Fitting a nanobody to a Streptomyces ANTAR domain protein

The surface this nanobody covers is largely helical: a leucine-rich patch bordered by loops, aromatic side chains and positive charges. It belongs to an ANTAR domain-containing protein from Streptomyces. All structures and binding effects here are computational predictions, with no experimental measurements behind them.

Target: MSAELERLRAENRQLHEAVTSHAVVDQAIGVLVALGRISPTDGFAVLRQVSQHTNIKLSALAECILQHGRGADLPGPVQTELLTALKERFVPTGLFDKSGDAAAWIR

Starting nanobody: EVQLVESGGGQVETGGSLRLSCQASGSTLFTMAFAWFRQRPGKEREFVATIDVQDGSTTYGSSVKGRFTISRDNAKSTVYLQMNSLKPEDTAVYYCYARQFRRESWGQGTQVTVSS

The predicted pose of the binder on its target:
Amino acid sequence: MSAELERLRAENRQLHEAVTSHAVVDQAIGVLVALGRISPTDGFAVLRQVSQHTNIKLSALAECILQHGRGADLPGPVQTELLTALKERFVPTGLFDKSGDAAAWIR
Amino acid sequence: EVQLVESGGGQVETGGSLRLSCQASGSTLFTMAFAWFRQRPGKEREFVATIDVQDGSTTYGSSVKGRFTISRDNAKSTVYLQMNSLKPEDTAVYYCYARQFRRESWGQGTQVTVSS
């Protein structure tokens, strides 16, 4: 087997892995967009922050979100960091009824 | 999206107790808090209690503070409202509520009637 064939197979494998990783991340962003009613840009920023804070690779985190959509439990650290990222980026205009206003998050 | 189903309502005498349950089903993604609201006859819907999903902190409306306790069972995806020392003024339809970031979800309500 030629060294050229082996090199091309390795490069092909790396390209397929990159494409697959992007697709999974994009699908997870779509889940966040749909369920959170946020922009794709914000969805990616949230996902990236959670990845950084949990030290979970972005593609693996994306898989967790997709599996949650299929009924799997979301790991506790991922849930916690997801809420933290949302609270930091989308400041509520009031607290959940410390002011008596249930709609405070929408402003 | 989460679906909320209340149970445990009914009729009770003044000074009595009831515990309401709210079963949450569906996706819990982005769930920030659960709450109870109530609508007394002829009145607007009013806040009763809330529990923060992240840290478990609770807040109560002034008319129920000290008598009502909101709690949550993580394993059962259930939120409770323990209502003690009930008064006729507590007669209302009680609604479970969830805040999933920008989404609000409401239960169908359960009737609580406190007789003299």
């Amino acid at each position: 087997m030629s060294a050229e064939l082996e090199r091309l197979r390795a490069e092909n494998r790396q390209l397929h892995e990159a494409v697959t990783s992007h697709a999974v991340v994009d699908q997870a962003i779509g889940v966040l967009v749909a369920l959170g009613r946020i922009s794709p840009t914000d969805g990616f920023a949230v996902l990236r922050q959670v990845s950084q804070h949990t030290n979970i690779k972005l593609s693996a985190l994306a898989e967790c979100i997709l599996q949650h959509g299929r009924g799997a439990d979301l790991p506790g650290p991922v849930q916690t960091e997801l809420l933290t990222a949302l609270k930091e980026r989308f400041v509520p205009t009031g607290l959940f009824d410390k002011s008596g206003d249930a709609a405070a998050w929408i402003r | 999206e989460v679906q909320l189903v209340e149970s445990g309502g009914g009729q009770v005498e003044t000074g009595g107790s009831l515990r309401l349950s709210c079963q949450a089903s569906g996706s819990t993604l982005f769930t920030m808090a659960f709450a109870w609201f109530r609508q007394r006859p002829g009145k607007e819907r009013e806040f009763v209690a809330t529990i923060d999903v992240q840290d478990g902190s609770t807040t109560y409306g002034s008319s129920v503070k000290g008598r009502f306790t909101i709690s949550r069972d993580n394993a059962k995806s259930t939120v409770y409202l323990q209502m003690n020392s009930l008064k006729p003024e507590d007669t209302a339809v009680y609604y479970c509520y969830a805040r999933q970031f920008r989404r609000e979800s409401w239960g169908q309500g359960t009737q609580v009637t406190v007789s003299s």

Numbering is sequential along each chain, not by an antibody scheme. Initially, the binder's CDR1 loop lays L29 and F30 on the leucines, CDR2 meets target K87, and CDR3 covers the region around target R37 and F90. Each round makes replacements in the binder and is compared with the parent, the best design so far.

Round 1 tries T50I/R102L/R103V/E104Q, for a large predicted loss. No reliable pose emerges. In the parent, both arginines hydrogen-bond to the target backbone, around A34, L35 and R37. Leucine and valine side chains cannot do that, which may contribute.

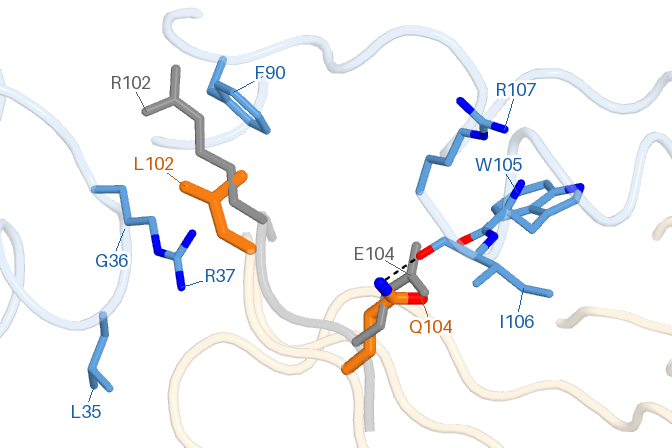
R102L and E104Q near target R37, F90 and I106, with old side chains gray, new ones orange and target residues blue. Throughout, dashed lines are the polar contacts of just the one model drawn; only those that persist from model to model count as bonds in the text.

With S27L/Y97D/F101M/R103W in round 2, the modelled interaction gets much weaker, again without a dependable pose. The replacements remove the serine that bonds to target H68 and the rings lying on target F96 and F90. Putting a charged aspartate beside a phenylalanine could be costly.

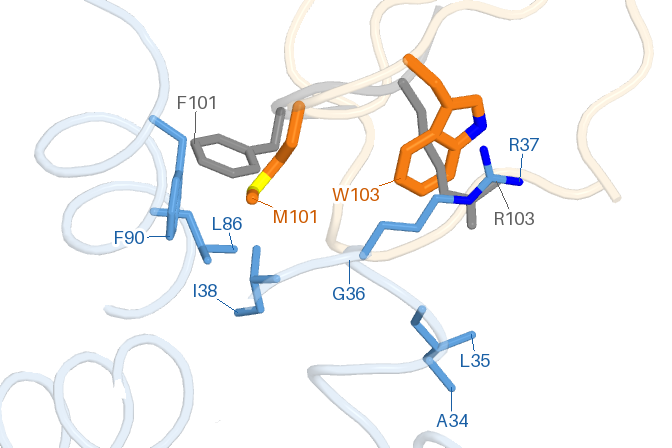
F101M and R103W beside target L35, R37, I38 and F90.

Round 3, T31I/F101L, brings a predicted loss. Binder F101 touches target G36, I38, L86 and F90, whereas the smaller leucine keeps only F90. Position 31 grazes target L83 either way, and binder S27 loses its bond to target H68. Thinner coverage may be responsible, despite new packing by binder M32 and R102.

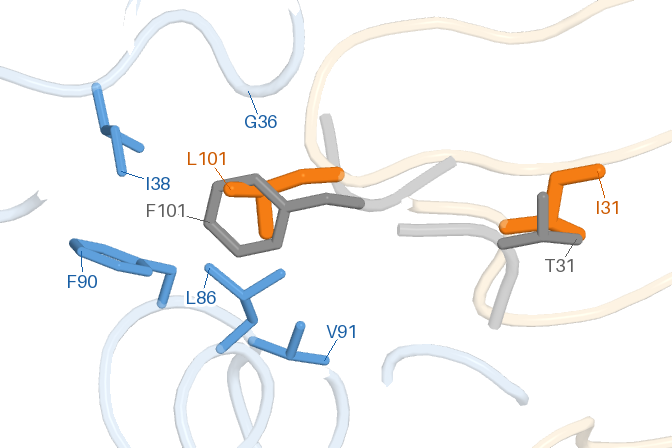
F101L and T31I with target G36, I38, L86 and F90.

Q54I/Q100L/F101L/E104R makes the modelled interaction stronger in round 4 and becomes the parent. The pose shifts. Binder I54 trades glutamine's hydrogen bonds for packing on target L83 and K87, and L100 brushes target W105. Binder R104 bonds to the backbone of target R107, while Y97 and R99 gain target I106. L101 again keeps only target F90, so a better hold on the target's C-terminal end may be compensating.

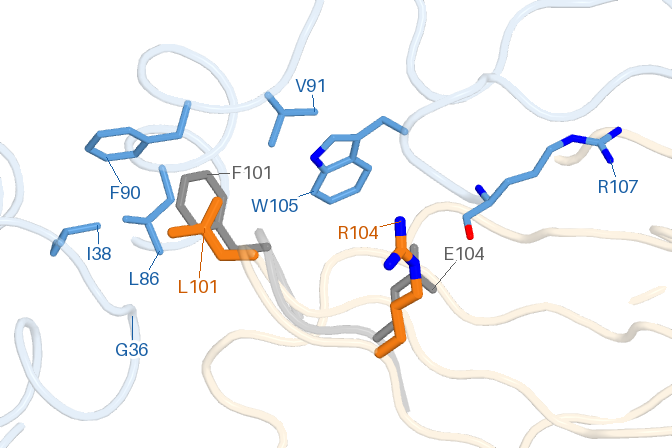
F101L and E104R with target F90, W105 and R107.

Round 5 introduces F30L/M32F/F34Y/T50N, a predicted gain that is carried forward. Binder L30 gives up target L32 and G36 but adds L82, keeping L35 and L86. F32 stays on target L83, L86 and K87, exchanging W105 for F96. N50 meets target W105, while Y34 makes no lasting contact. The binder's salt bridge from D52 to target K87 disappears, so a better hydrophobic fit may outweigh it.

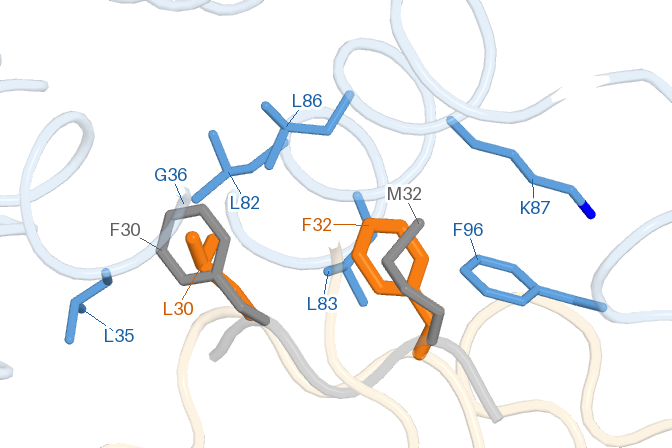
F30L and M32F among target L35, L82, L83, L86 and F96.

In round 6, L29S/L30Y/T31M/T59Y leaves the modelled interaction far weaker. Binder L29 packs against target L35, H68, L74 and L82, whereas serine only skims the surface. Y30 keeps leucine's contacts and bonds to target H68, Y59 reaches target D97, and M31 still grazes target L83. Losing the well-seated L29 is a plausible cause.

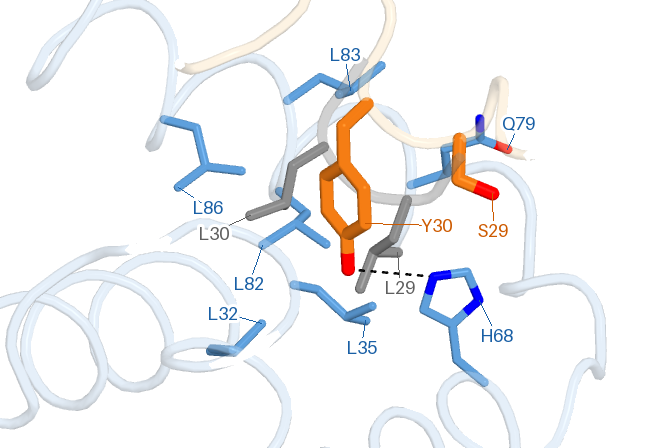
L30Y and L29S near target L35, H68, L82 and L86.

The modelled interaction weakens with L30F/F32T/R99V/L101S in round 7. Binder T32 retains only target K87, releasing L83, L86 and F96, and F30 swaps target L82 for L32. V99 moves from target W105 toward V91 and L95, and S101 bonds to the backbone of target G36. These additions apparently fail to repay the lost CDR1 packing.

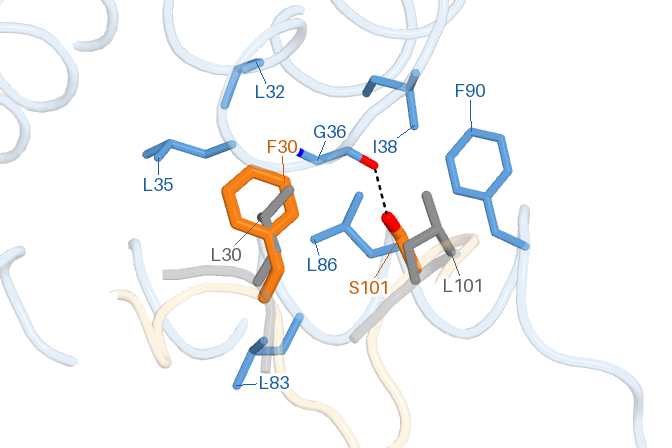
L30F and L101S beside target L32, L35, G36 and F90.

Round 8 tests L30I/A33P/R103K/R104N and gives a large predicted loss, with no trustworthy pose. In the parent, binder L30 sits among the target's leucines, A33 touches target W105, and the arginines bond to target backbone. Proline might distort CDR1, and asparagine may be too short to reach target R107.

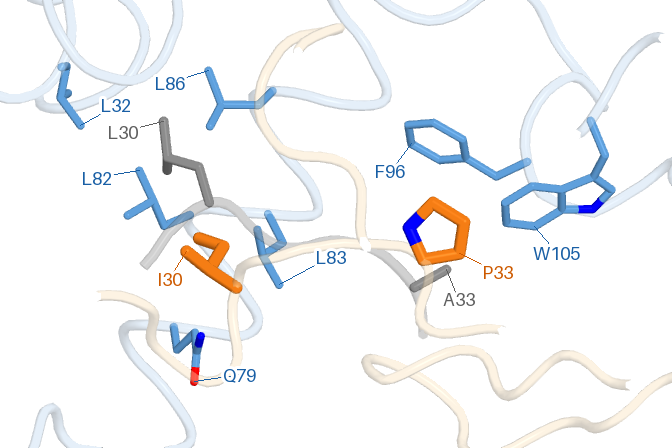
L30I and A33P, laid onto the parent's pose, near target L82, L86 and W105.

F32W/A33I/I54Y/R103E, in round 9, makes the modelled interaction much weaker. Positions 32, 33 and 54 all grow where they already touch the target, around L83 and W105, so crowding is possible. Glutamate might have suited target R37, but without a reliable pose that cannot be judged.

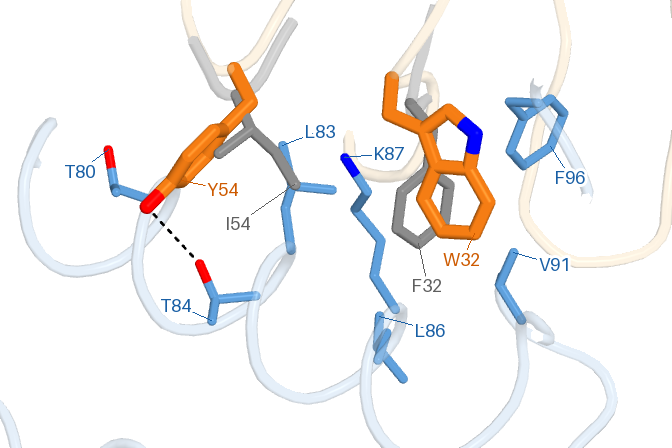
F32W and I54Y with target T80, L83, K87 and F96.

For round 10, S27Y/Y97W/R102Y/R103G yields a predicted loss. Binder Y27 expands from target L35 onto V31, H68 and G69, with new hydrogen bonds. However, W97 loses tyrosine's bond to the backbone of target W105, Y102 loses arginine's backbone bonds at target G36 and R37, and G103 has no stable contact. Binder L29 and L30 also shed packing. One well-connected side chain evidently does not guarantee a better design.

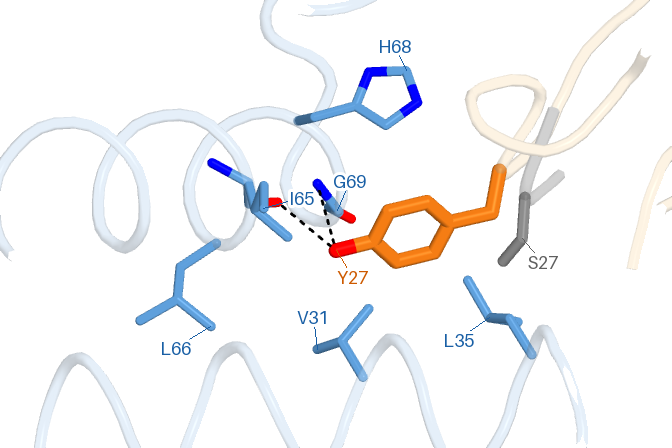
S27Y beside target V31, L35, I65, H68 and G69.

Round 11 pairs T31I/R103G, and the modelled interaction gets stronger, making this the parent. Binder I31 grazes target L83 just as threonine does. G103 gives up arginine's packing and its bond to the backbone of target A34, but also removes a positive charge beside target R37. Relieved repulsion or a more flexible loop could help, though the contacts, mostly lost ones, do not explain the gain by themselves.

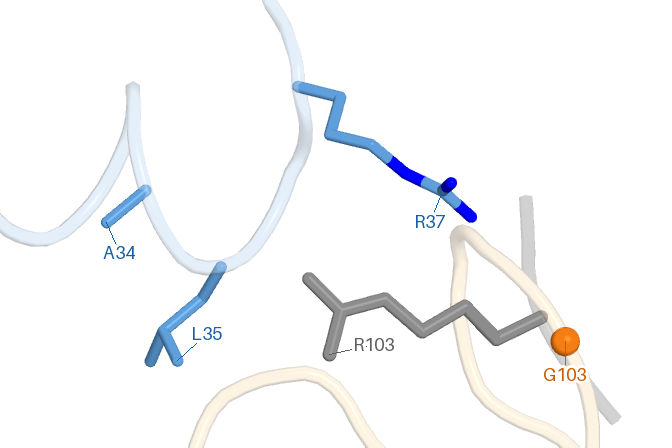
R103G next to target A34, L35 and R37.

A large predicted loss follows T28S/L29V/I31A/R99N in round 12. The pose moves, and binder V29 merely brushes target H68, leaving the leucines that L29 reaches. S28 exchanges a bond to target H68 for contact with L35, N99 leaves target W105, and A31 remains marginal. As in round 6, a shorter residue at 29 seems unable to fill the site.

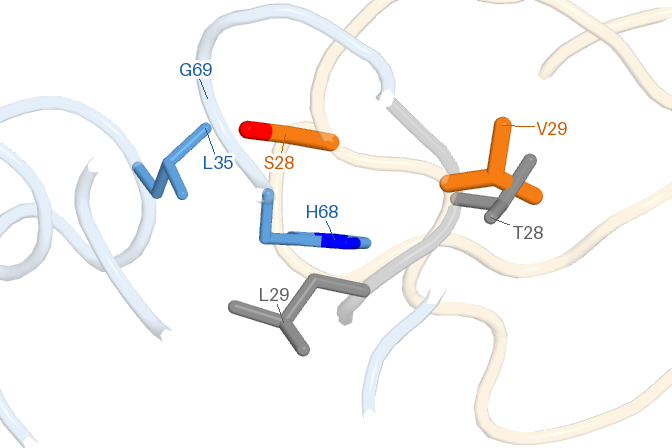
L29V and T28S near target L35 and H68, with the old binder laid onto the new pose.

Round 13 makes L30F/A33S/R99K/R104E, and the modelled interaction is far weaker. Binder F30 adds target L32 and G36, but the pose shifts. S33 and K99 leave target W105 for the region around F96, and E104 bonds to the backbone of target L95 instead of R107. Releasing the target's C-terminal end may be the cost.

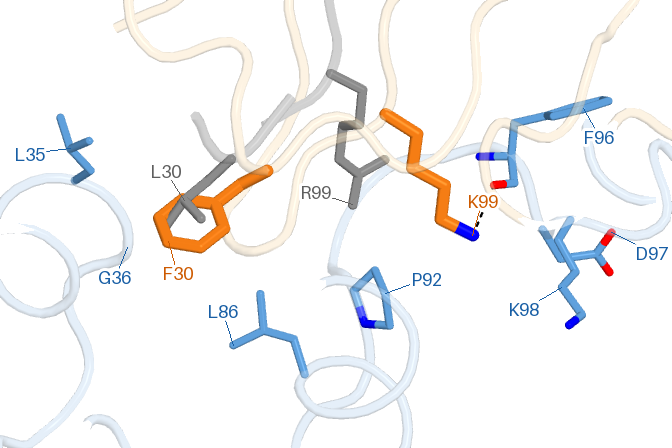
L30F and R99K with target L35, L86, P92 and F96.

T28F/L30Q/D55N/R99Y produces a large predicted loss in round 14, with another change of pose. Binder F28 packs on target H68 but cannot make threonine's hydrogen bond, and polar Q30 loses target L86. Neutral N55 forfeits the salt bridge to target K98, while Y99 leaves target W105 for V91, L95 and F96. Any of these could matter.

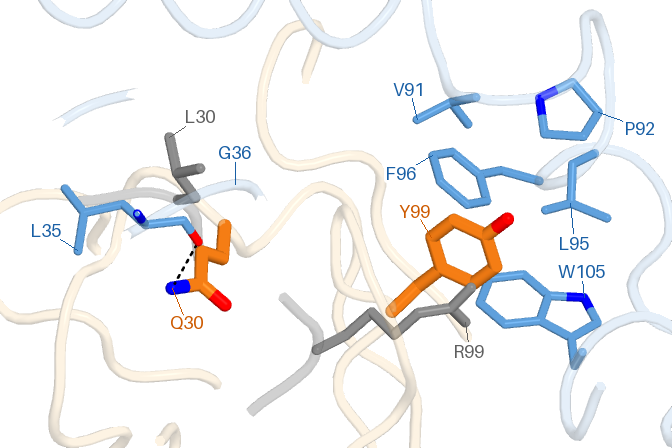
R99Y and L30Q near target L35, V91, L95, F96 and W105.

In round 15, F32L/N50D/I54T/D55F weakens the modelled interaction. Binder L32 and T54 both lose target L83, and F55 cannot pair with target K98. D50 gains target W105, and T54 and D52 make polar links to target K87. Those links seem a poor exchange for the packing and salt bridge surrendered.

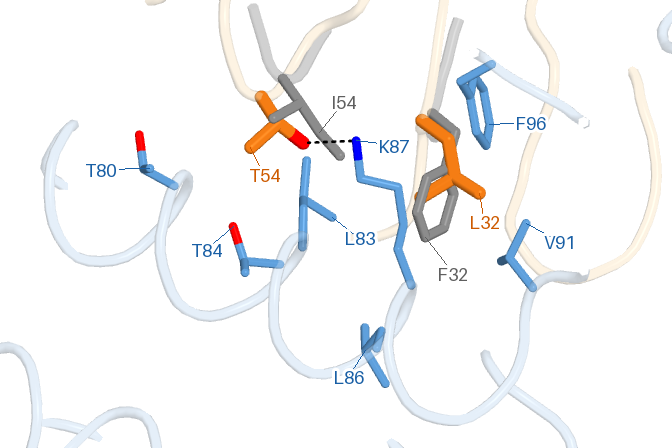
F32L and I54T around target T80, L83, K87 and F96.

Round 16 tries A33M/D55Y/T59F/Y97S, for a large predicted loss and no convincing pose. The parent's T59 and Y97 have no persistent target contact, though they may support the nanobody's own fold. Methionine could crowd target W105, and Y55 removes the charge that pairs with target K98.

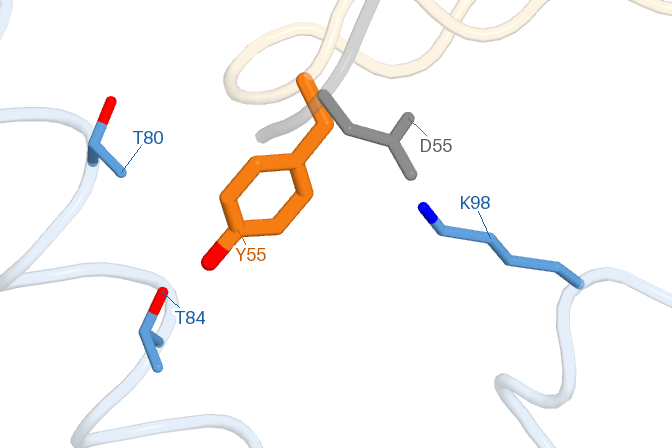
D55Y, laid onto the parent's pose, near target T80, T84 and K98.

With T28S/F32V in round 17, the modelled interaction gets far weaker and the pose becomes uncertain. Binder T28 bonds to target H68 in the parent, and F32 rests on target L83 and K87. Valine may be too short for that job, although T28S also appears in round 12's loss and cannot be cleared.

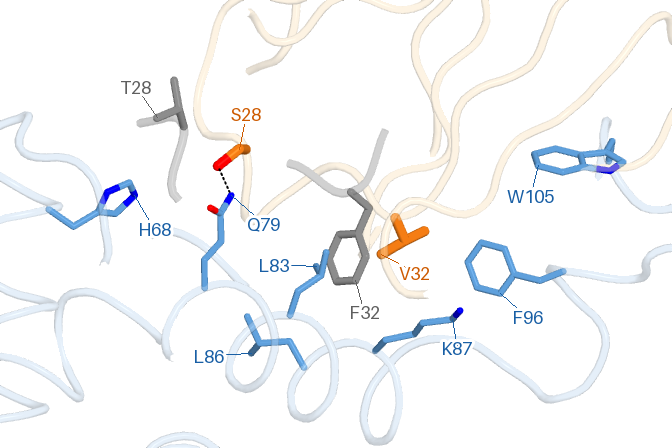
F32V and T28S with target H68, L83 and K87.

Round 18, I31T/F32M, leaves the modelled interaction about the same, and the parent stays. Binder M32 preserves packing on target L83 and K87 and adds F96, suggesting that a long, flexible side chain can stand in for the ring. Position 31 remains marginal, which hints that R103G matters more than T31I in round 11.

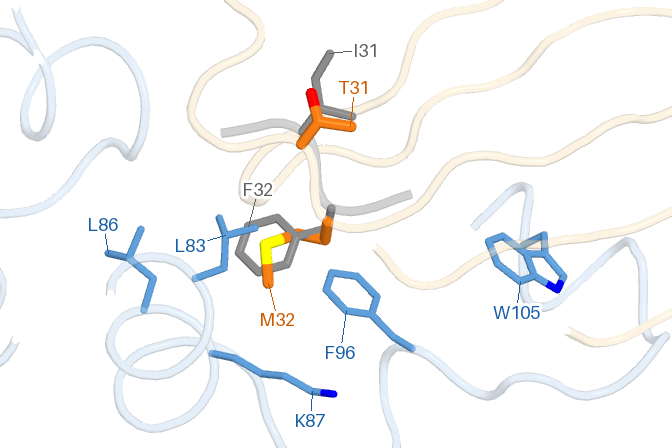
F32M and I31T beside target L83, K87 and F96.

The best design is the one from round 11, which also carries the replacements of rounds 4 and 5. It has a confidently modelled interface and a large predicted gain over the start.

Final nanobody: EVQLVESGGGQVETGGSLRLSCQASGSTLLIFAYAWFRQRPGKEREFVANIDVIDGSTTYGSSVKGRFTISRDNAKSTVYLQMNSLKPEDTAVYYCYARLLRGRSWGQGTQVTVSS

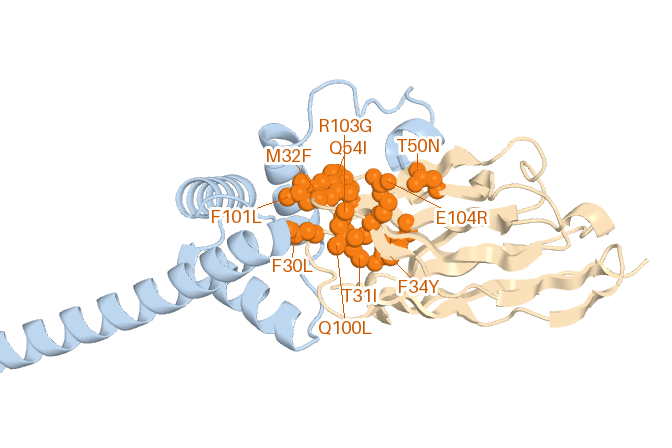
The final complex, with the target pale blue, the binder pale orange and side chains that differ from the start as orange spheres.

What this target wants has to be inferred, since every round combines replacements. The predictions favor hydrophobic coverage of target L35, L74, L82, L83 and L86, using leucines at binder positions 29 and 30, phenylalanine or methionine at 32, and isoleucine at 54. Around that core, they favor binder T28 bonding to target H68, D55 pairing with target K98, a small A33 and a long R99 against target W105, and arginines at 102 and 104 reaching the target backbone at G36 and R107. Glycine serves at binder 103, near target R37, in the best design. The predictions discourage short residues at binder 29 and 32, bulk at 33, removing the charge at 55, and gaining peripheral contacts at the expense of the leucine patch.